Nanobody variants against restriction endonuclease subunit S

The site on restriction endonuclease subunit S from Alphaproteobacteria poses a mixed chemical problem. Its loops and strands present aromatic rings and polar backbone groups among side chains of both charges. A binder has to cover the nonpolar surface while compensating the polar groups for any water it displaces.

Target sequence, possibly one domain of the protein: METKYNIGDIFLRGFAYPTEWEVINIKLINDIVHYELKDVRSPKSVVLSEWALIKDDSWKFHKSGNSVNQQED

Starting nanobody (VHH): EVQLVESGGGLVQPGRSLTLSCAASGSYDSDDVDGWYRQAPGKQRELVAAIYEDRTRYADSVKGRFTISRDNAKNSIYLQMNSLRPEDTALYYCAREVFGRSVKVYWGQGTQVTVSS

Predicted starting complex, target first:
Amino acid sequence: METKYNIGDIFLRGFAYPTEWEVINIKLINDIVHYELKDVRSPKSVVLSEWALIKDDSWKFHKSGNSVNQQED
Amino acid sequence: EVQLVESGGGLVQPGRSLTLSCAASGSYDSDDVDGWYRQAPGKQRELVAAIYEDRTRYADSVKGRFTISRDNAKNSIYLQMNSLRPEDTALYYCAREVFGRSVKVYWGQGTQVTVSS
């Protein structure tokens, strides 16, 4: 299954005070890719379709879980 | 479901202080983010200050001159503006970002602040 985002990817949610949310699971619901995103500092999570995550201005891709923070690779 | 009403704007001389108030109605959640924005003529609306739980964030241009605070018991948000400058002249908006799968933003109608001799 090819997906636009991967487990470990970090999104920012919100506008005035963005918070970090990590993709912790990828699942198919009615054959549509969905992401489970967990707030990195709390037990809260949400499930969004891939389309919703791409189109919703309140969510912004922040950094890849595959990239290293030291800018190696 | 959230209504926001700003007050406290007006015409003031440079160097003076002003306190803006924002009365919120409807429910409050600790995950909601409250903020003050401003829009000057010919400019884009910009964030001035935000408050989330016990954390605050400010635009560089208000460099410790402005202080955002929140009174949860009164469901009210405040902006203390000190050492006002002509460039602070703008329409000031209160906003609440309501927690959910999508962030829903509710806006007040704005209160005018004019800093002029």

All structures and binding outcomes here are computed rather than measured. Numbering is sequential along each chain and follows no antibody scheme.

In the starting model, the nanobody's CDR2 lies against target Ala16 and Tyr17, while Asp31 in CDR1 forms a salt bridge with target Lys44. CDR3 runs across target Arg13 and Phe15 and reaches target Ser58. Every swap is in the nanobody, and the starting design is the first lead.

Trial 1. Arginine 57 to isoleucine in CDR2 comes with phenylalanine 99 to aspartate in CDR3. Arg57 hydrogen-bonds to the backbone of target Ala16 and rests on target Tyr17, while Phe99 contacts target Arg13, Trp21 and Lys44. Basically, the pair pushes predicted binding sharply downward. The model finds no reliable placement for the nanobody. Losing either a hydrogen bond donor or an aromatic ring could be responsible, and this trial cannot separate them.

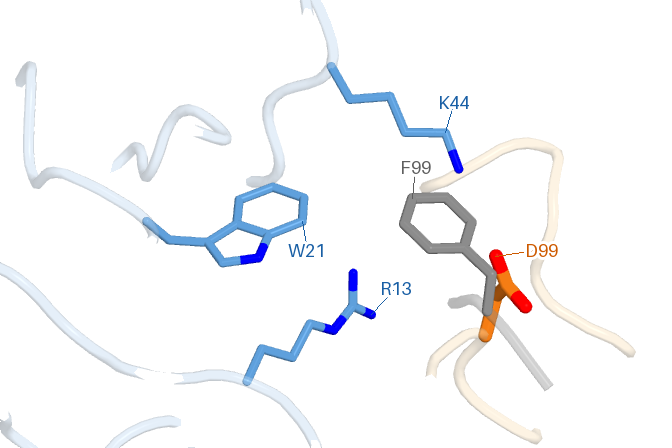
Phenylalanine 99 to aspartate, with the old side chain in gray, the new one in orange, and target Arg13, Trp21 and Lys44 in blue. The close-ups each come from a single predicted structure, whose polar contacts are dashed; the discussion ignores those that don't recur across predictions.

Trial 2. Consider tyrosine 52 to leucine, at a CDR2 position touching target Tyr17 and Thr19. Relative to the current lead, predicted affinity is raised, and the swap is carried forward. Leu52 keeps only the contact with target Tyr17. Binder Val33 gains target Ala16, binder Phe99 trades target Trp21 for Gly14, and binder Arg101 loses target Leu48 and Trp59. The smaller side chain may let the nanobody settle closer to the target loop bearing Tyr17.

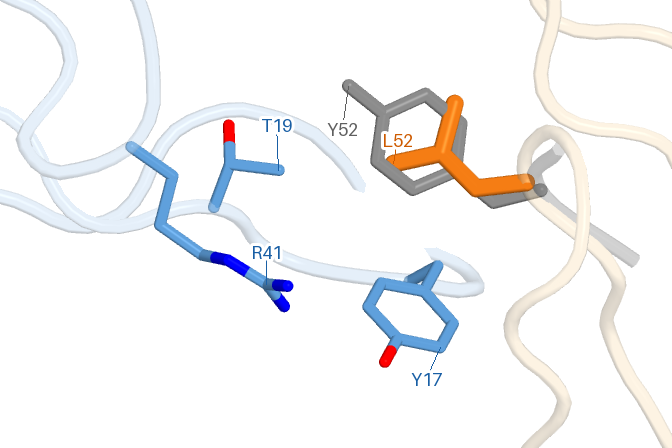
Tyrosine 52 to leucine, beside target Tyr17, Thr19 and Arg41.

Trial 3. Arginine 101 to glutamine replaces a CDR3 residue that now only grazes target Arg13. As a result of the swap, predicted affinity decreases. Gln101 hydrogen-bonds to the backbone of target Val47, contacts target Leu48 and bonds through its own backbone to target Trp59. Other CDR3 contacts also form, but the newly acquired packing on target Gly14 and Ala16 disappears. That trade may be unfavorable, though the contacts alone do not settle it.

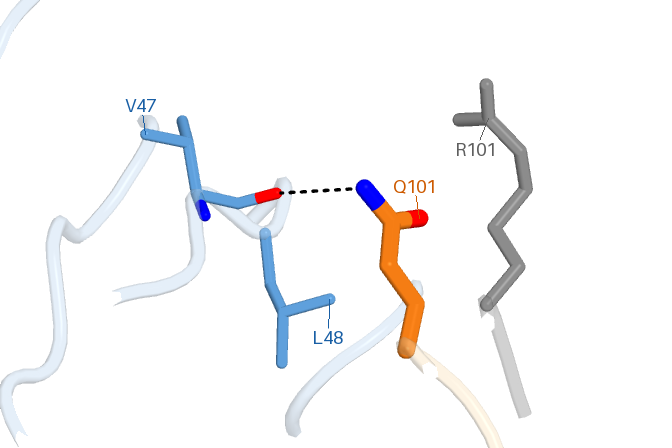
Arginine 101 to glutamine, with target Val47 and Leu48.

Trial 4. The swap is glutamate 97 to valine in CDR3. Glu97 hydrogen-bonds to the backbone of target Phe15 and Ala16 and also lies against that phenylalanine. Basically, valine pushes modelled binding far downward. No dependable bound arrangement emerges. A hydrocarbon side chain cannot accept hydrogen bonds, so the target's backbone probably loses an important partner.

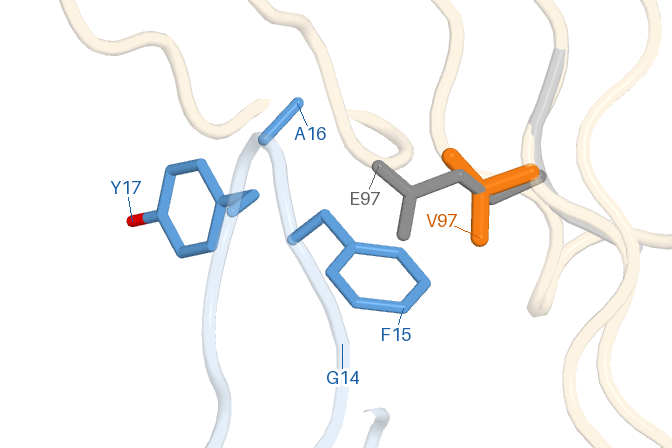
Glutamate 97 to valine, overlaid on the earlier design's pose near target Gly14, Phe15, Ala16 and Tyr17.

Trial 5. Consider glutamate 97 to methionine, which replaces the same partner of the target's Phe15 and Ala16 backbone with a flexible, nonpolar chain. Relative to the current lead, computed affinity is greatly lowered. The model cannot place this variant with confidence. Methionine has roughly the reach of glutamate, which suggests that filling the space is not enough.

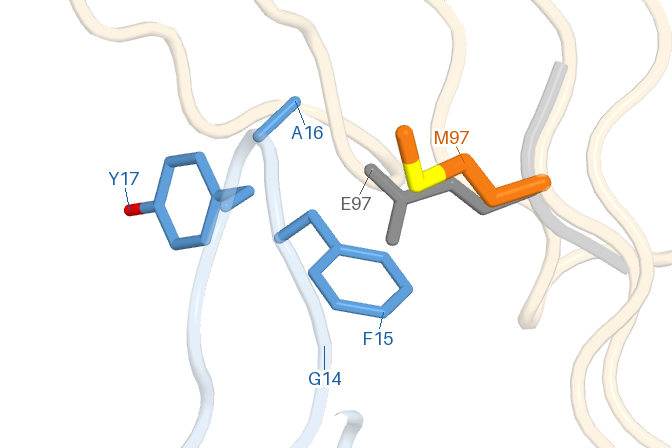
Glutamate 97 to methionine, overlaid on the earlier design's pose along target Gly14 to Tyr17.

Trial 6. Arginine 57 to isoleucine is paired with glycine 100 to proline in CDR3. Arg57 engages target Ala16 and Tyr17, and the backbone of Gly100 hydrogen-bonds to target Arg13. As a result of these swaps, expected affinity decreases steeply. There is no trustworthy pose to inspect. Isoleucine cannot make arginine's hydrogen bond, and proline restricts the backbone and removes its amide hydrogen, so either could contribute.

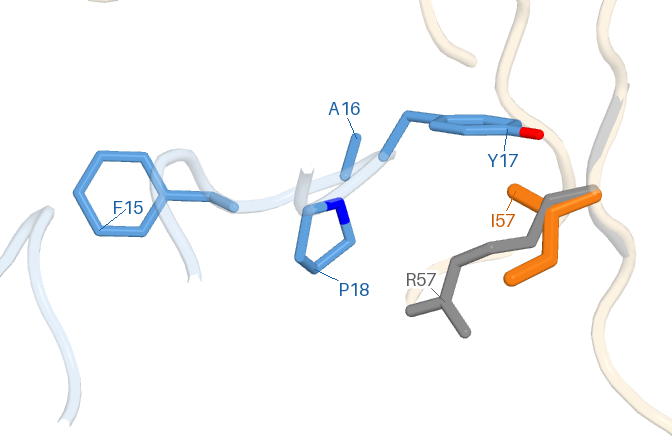
Arginine 57 to isoleucine, overlaid on the earlier design's pose near target Phe15, Ala16, Tyr17 and Pro18.

Trial 7. Arginine 57 to threonine shortens the side chain that lies along target Tyr17 and bonds to the backbone of target Ala16. Basically, this pushes predicted binding downward. Thr57 still touches target Tyr17, but the hydrogen bond is gone. Other packing on that loop loosens, while CDR3 regains target Trp21, Leu48 and Trp59. Threonine is probably too short to reach the backbone as arginine does.

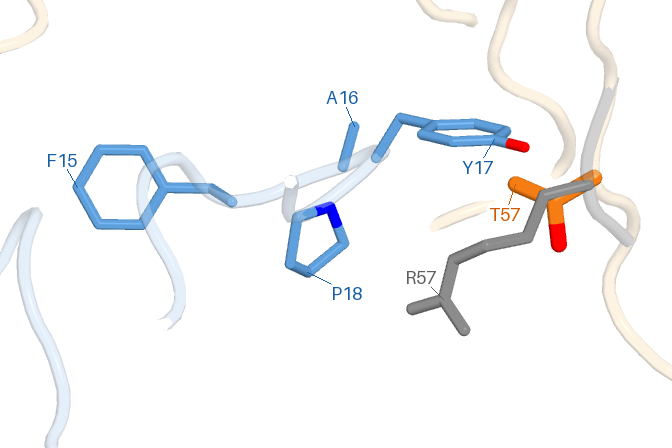
Arginine 57 to threonine, beside target Phe15 to Pro18.

Trial 8. Consider glycine 100 to serine with valine 103 to asparagine, both in CDR3. Gly100 makes a backbone hydrogen bond to target Arg13, and Val103 sits against target Phe15 and Ser58. Relative to the current lead, predicted affinity is much lower. The nanobody shifts, leaving Ser100 brushing target Lys44 and Asn103 hydrogen-bonded to target Arg13. Binder Tyr37 and Trp107 now meet target Phe15. The pair seems to disturb the seating of CDR3, with neither swap isolated as the cause.

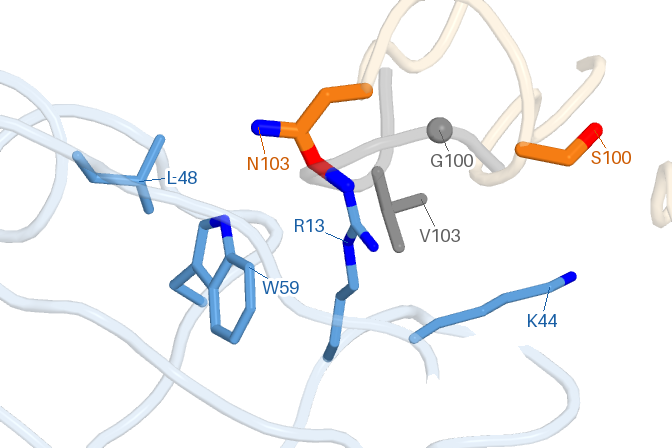
Valine 103 to asparagine and glycine 100 to serine, with the old binder overlaid on the new pose near target Arg13, Lys44, Leu48 and Trp59.

Trial 9. Glutamate 97 to glutamine puts a neutral amide in place of the carboxylate that bonds to the backbone of target Phe15 and Ala16. As a result, modelled affinity decreases drastically. Despite the similar shape, no convincing complex forms. Taken with valine and methionine, this suggests a need for the carboxylate itself, whose oxygens can both accept hydrogen bonds from neighboring backbone amides.

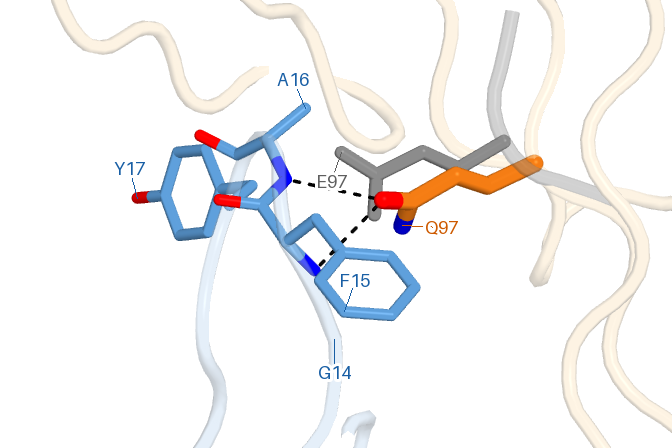
Glutamate 97 to glutamine, with target Gly14, Phe15, Ala16 and Tyr17.

Trial 10. Phenylalanine 99 to tyrosine adds a hydroxyl to the ring lying against target Arg13 and Gly14. Basically, the swap pushes computed binding upward, and this variant becomes the current lead. Tyr99 touches the same residues, so the contacts do not explain the gain. A ring with a polar tip may better suit the surroundings of a charged arginine.

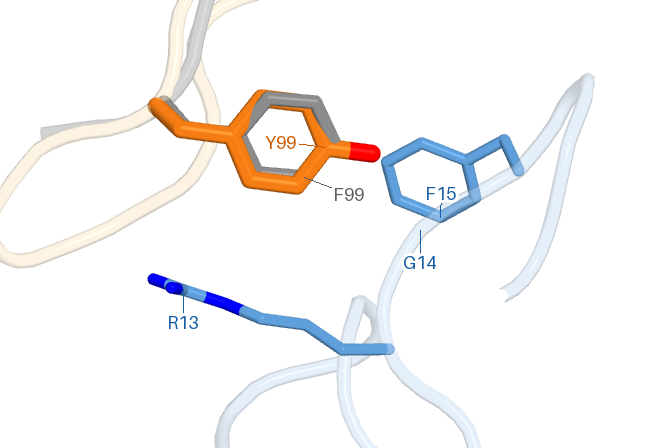
Phenylalanine 99 to tyrosine, beside target Arg13, Gly14 and Phe15.

Trial 11. Consider arginine 55 to tyrosine in CDR2 with valine 103 to isoleucine. Arg55 touches target Tyr17 and the like-charged target Arg41, while Val103 touches target Phe15 and Ser58. Relative to the current lead, expected affinity is lowered. Tyr55 retains only target Tyr17, Ile103 keeps valine's partners, and binder Tyr99 loses target Gly14. Any relief of charge repulsion is apparently outweighed by changes in packing.

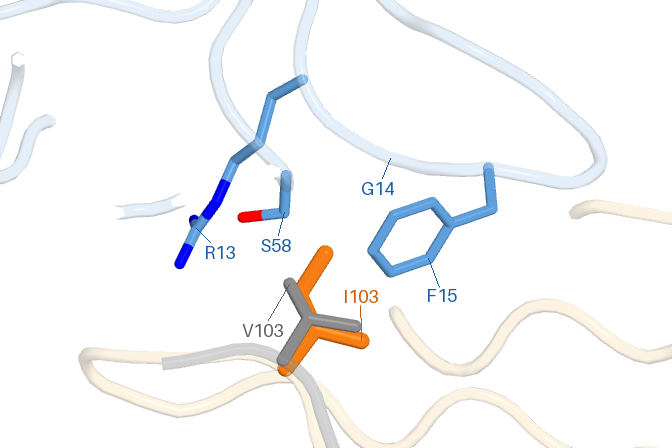
Valine 103 to isoleucine, among target Arg13, Gly14, Phe15 and Ser58.

Trial 12. Arginine 57 to isoleucine now comes alone, replacing the partner of target Ala16 and Tyr17. As a result, predicted affinity decreases sharply. The model gives no reliable pose, so this swap could suffice to explain trials 1 and 6, although its companions there may also do harm. Neither replacement tried here preserves the hydrogen bond, and the smaller, polar threonine may simply be easier to accommodate.

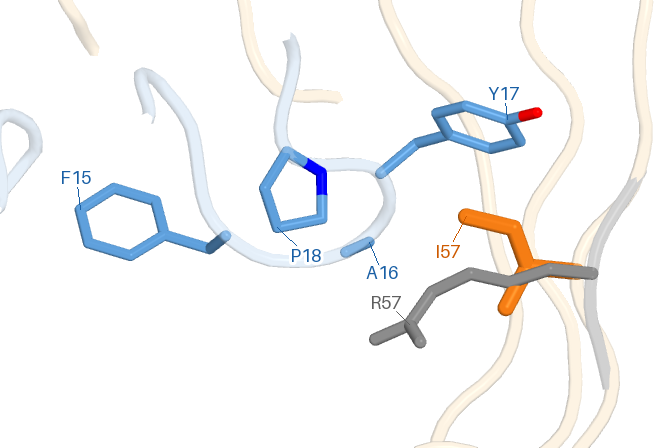
Arginine 57 to isoleucine, overlaid on the earlier design's pose along target Phe15 to Pro18.

Trial 13. Valine 103 to tryptophan brings a large ring system to the position touching target Phe15 and Ser58. Basically, it pushes modelled binding steeply downward. Trp103 contacts target Asp57 and Ser58 but leaves target Phe15, as does binder Val105. Binder Gly100 loses its bond to target Arg13, and binder Arg55 parts from target Arg41. The bulk probably displaces CDR3, and a new salt bridge from binder Glu53 to target Lys44 does not compensate.

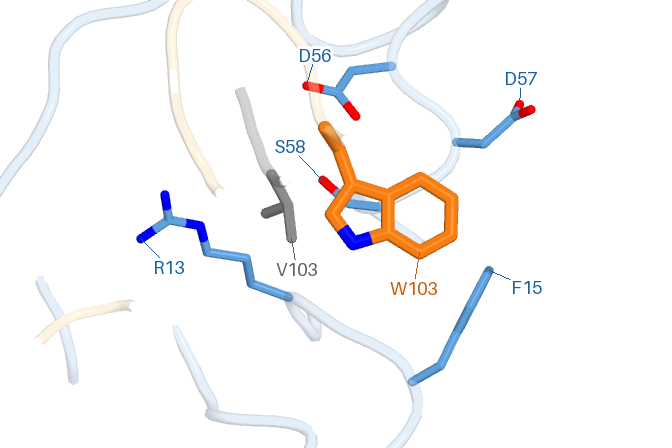
Valine 103 to tryptophan, with target Arg13, Phe15, Asp56, Asp57 and Ser58.

Trial 14. Consider valine 103 to phenylalanine, a smaller aromatic replacement at the same contact with target Phe15 and Ser58. Relative to the current lead, computed affinity is greatly lowered. Phe103 keeps both partners, yet binder Arg55, Gly100 and Val105 lose the same contacts as with tryptophan. The ring appears to fit only at its neighbors' expense.

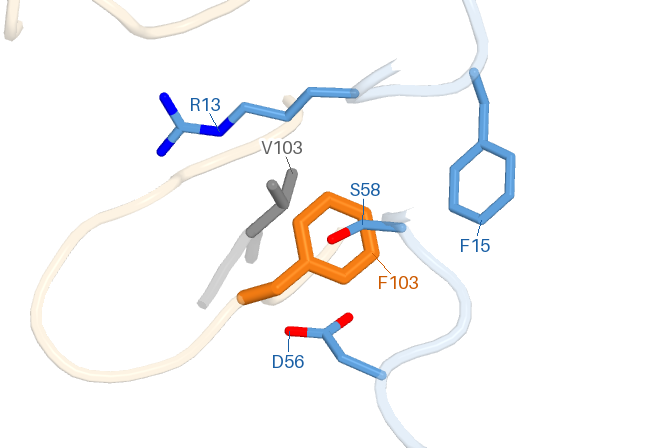
Valine 103 to phenylalanine, with target Arg13, Phe15, Asp56 and Ser58.

Trial 15. Tyrosine 28 to phenylalanine in CDR1 accompanies arginine 101 to glutamine. Tyr28 has no consistent target contact, and Arg101 only skims target Arg13 and Asp56. As a result of the pair, predicted affinity increases, and both swaps are kept. Phe28 likewise has no steady partner. Gln101 hydrogen-bonds to the backbone of target Val47 and, through its own backbone, to target Arg13, which binder Val103 now touches too. These bonds may help, but glutamine alone is unfavorable in trial 3. The difference could lie with Phe28, with the Tyr99 now present, or with both.

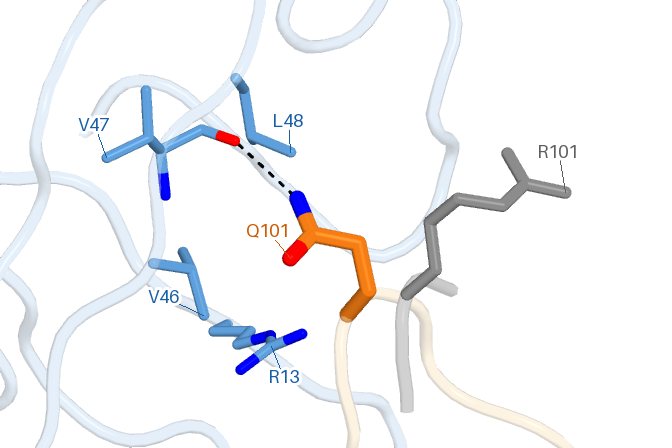
Arginine 101 to glutamine, near target Arg13, Val46, Val47 and Leu48.

Trial 16. Glycine 100 to arginine comes with valine 103 to isoleucine. The Gly100 backbone bonds to target Arg13, and Val103 nestles against target Arg13, Phe15 and Ser58. Basically, the pair pushes expected binding far downward. Arg100 makes only glancing contact with target Arg13, Ile103 loses that residue, and binder Gln101 loses its bond to target Val47. A bulky cation beside the target's arginine could both repel it and distort CDR3, though this trial does not separate the swaps.

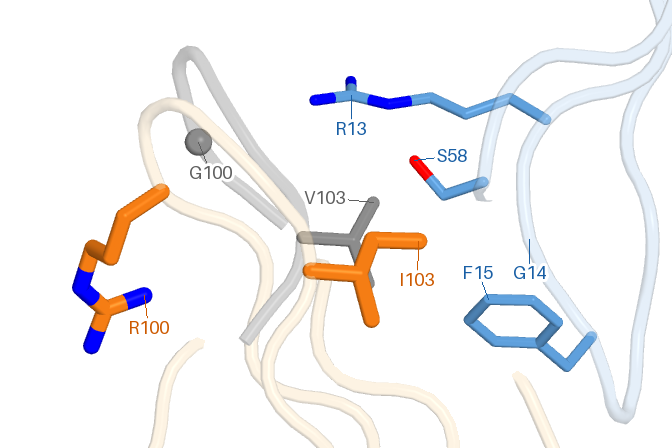
Valine 103 to isoleucine and glycine 100 to arginine, near target Arg13, Gly14, Phe15 and Ser58.

Trial 17. Consider valine 103 to isoleucine alone, adding one carbon where valine meets target Arg13, Phe15 and Ser58. Relative to the current lead, predicted affinity is lowered. Ile103 loses target Phe15, and binder Tyr99 loses target Gly14, suggesting little spare room. The drop is smaller than in trial 16, which implies that Arg100 carries its own cost there.

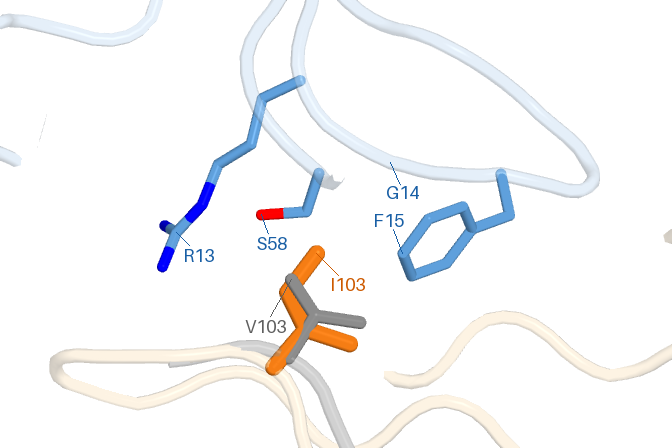
Valine 103 to isoleucine, beside target Arg13, Gly14, Phe15 and Ser58.

Trial 18. Tyrosine 99 to phenylalanine is combined with glycine 100 to serine. Tyr99 rests on target Arg13 and Gly14, and the Gly100 backbone bonds to that arginine. As a result of the swaps, modelled affinity decreases sharply. Phe99 keeps only target Arg13, and Ser100 has no lasting contact. The backbone of binder Gln101 switches from target Arg13 to Trp59, and that of binder Val103 bonds to target Ser58. Reversing trial 10 probably costs something, and serine may also disfavor a loop shape that glycine allows.

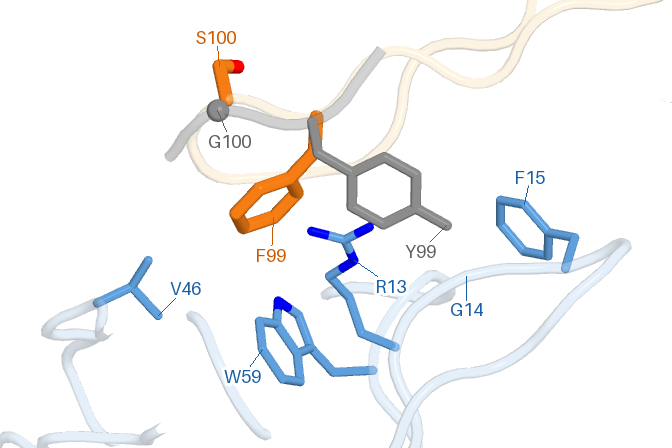
Tyrosine 99 to phenylalanine and glycine 100 to serine, with target Arg13, Gly14, Phe15, Val46 and Trp59.

The best design overall is that of trial 15, which differs from the start by Phe28, Leu52, Tyr99 and Gln101. Its interface is modelled with confidence, and its predicted binding is far better than that of the starting design.

Final sequence: EVQLVESGGGLVQPGRSLTLSCAASGSFDSDDVDGWYRQAPGKQRELVAAILEDRTRYADSVKGRFTISRDNAKNSIYLQMNSLRPEDTALYYCAREVYGQSVKVYWGQGTQVTVSS

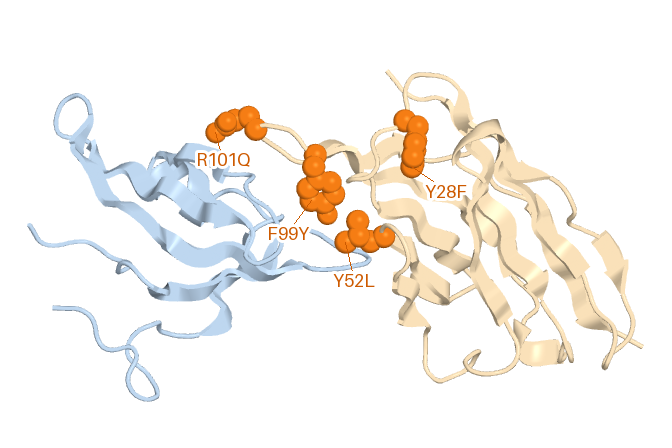
The whole final complex, with the target in pale blue, the binder in pale orange and the side chains that differ from the start as orange spheres.

The predictions favor a binder that satisfies the backbone of target Phe15 and Ala16 while covering the nearby rings. Binder position 97 calls for glutamate's carboxylate, and position 57 for the long hydrogen bond donor arginine. Around them, binder Val33, Leu47, Ala50 and Leu52 supply compact nonpolar packing over target Ala16 and Tyr17, with leucine preferred to tyrosine at 52.

Along target Arg13 to Phe15, the predictions favor tyrosine at binder position 99, glycine at 100 and a small valine at 103, although glycine is only ever replaced alongside another swap. Binder Gln101 is favored only as tested with Phe28 and Tyr99. The models argue against neutral replacements at 97, shorter or nonpolar ones at 57, added side chains at 100 and anything larger than valine at 103. Extra contacts elsewhere are not expected to make up for a looser hold on the target's stretch from Arg13 to Tyr17.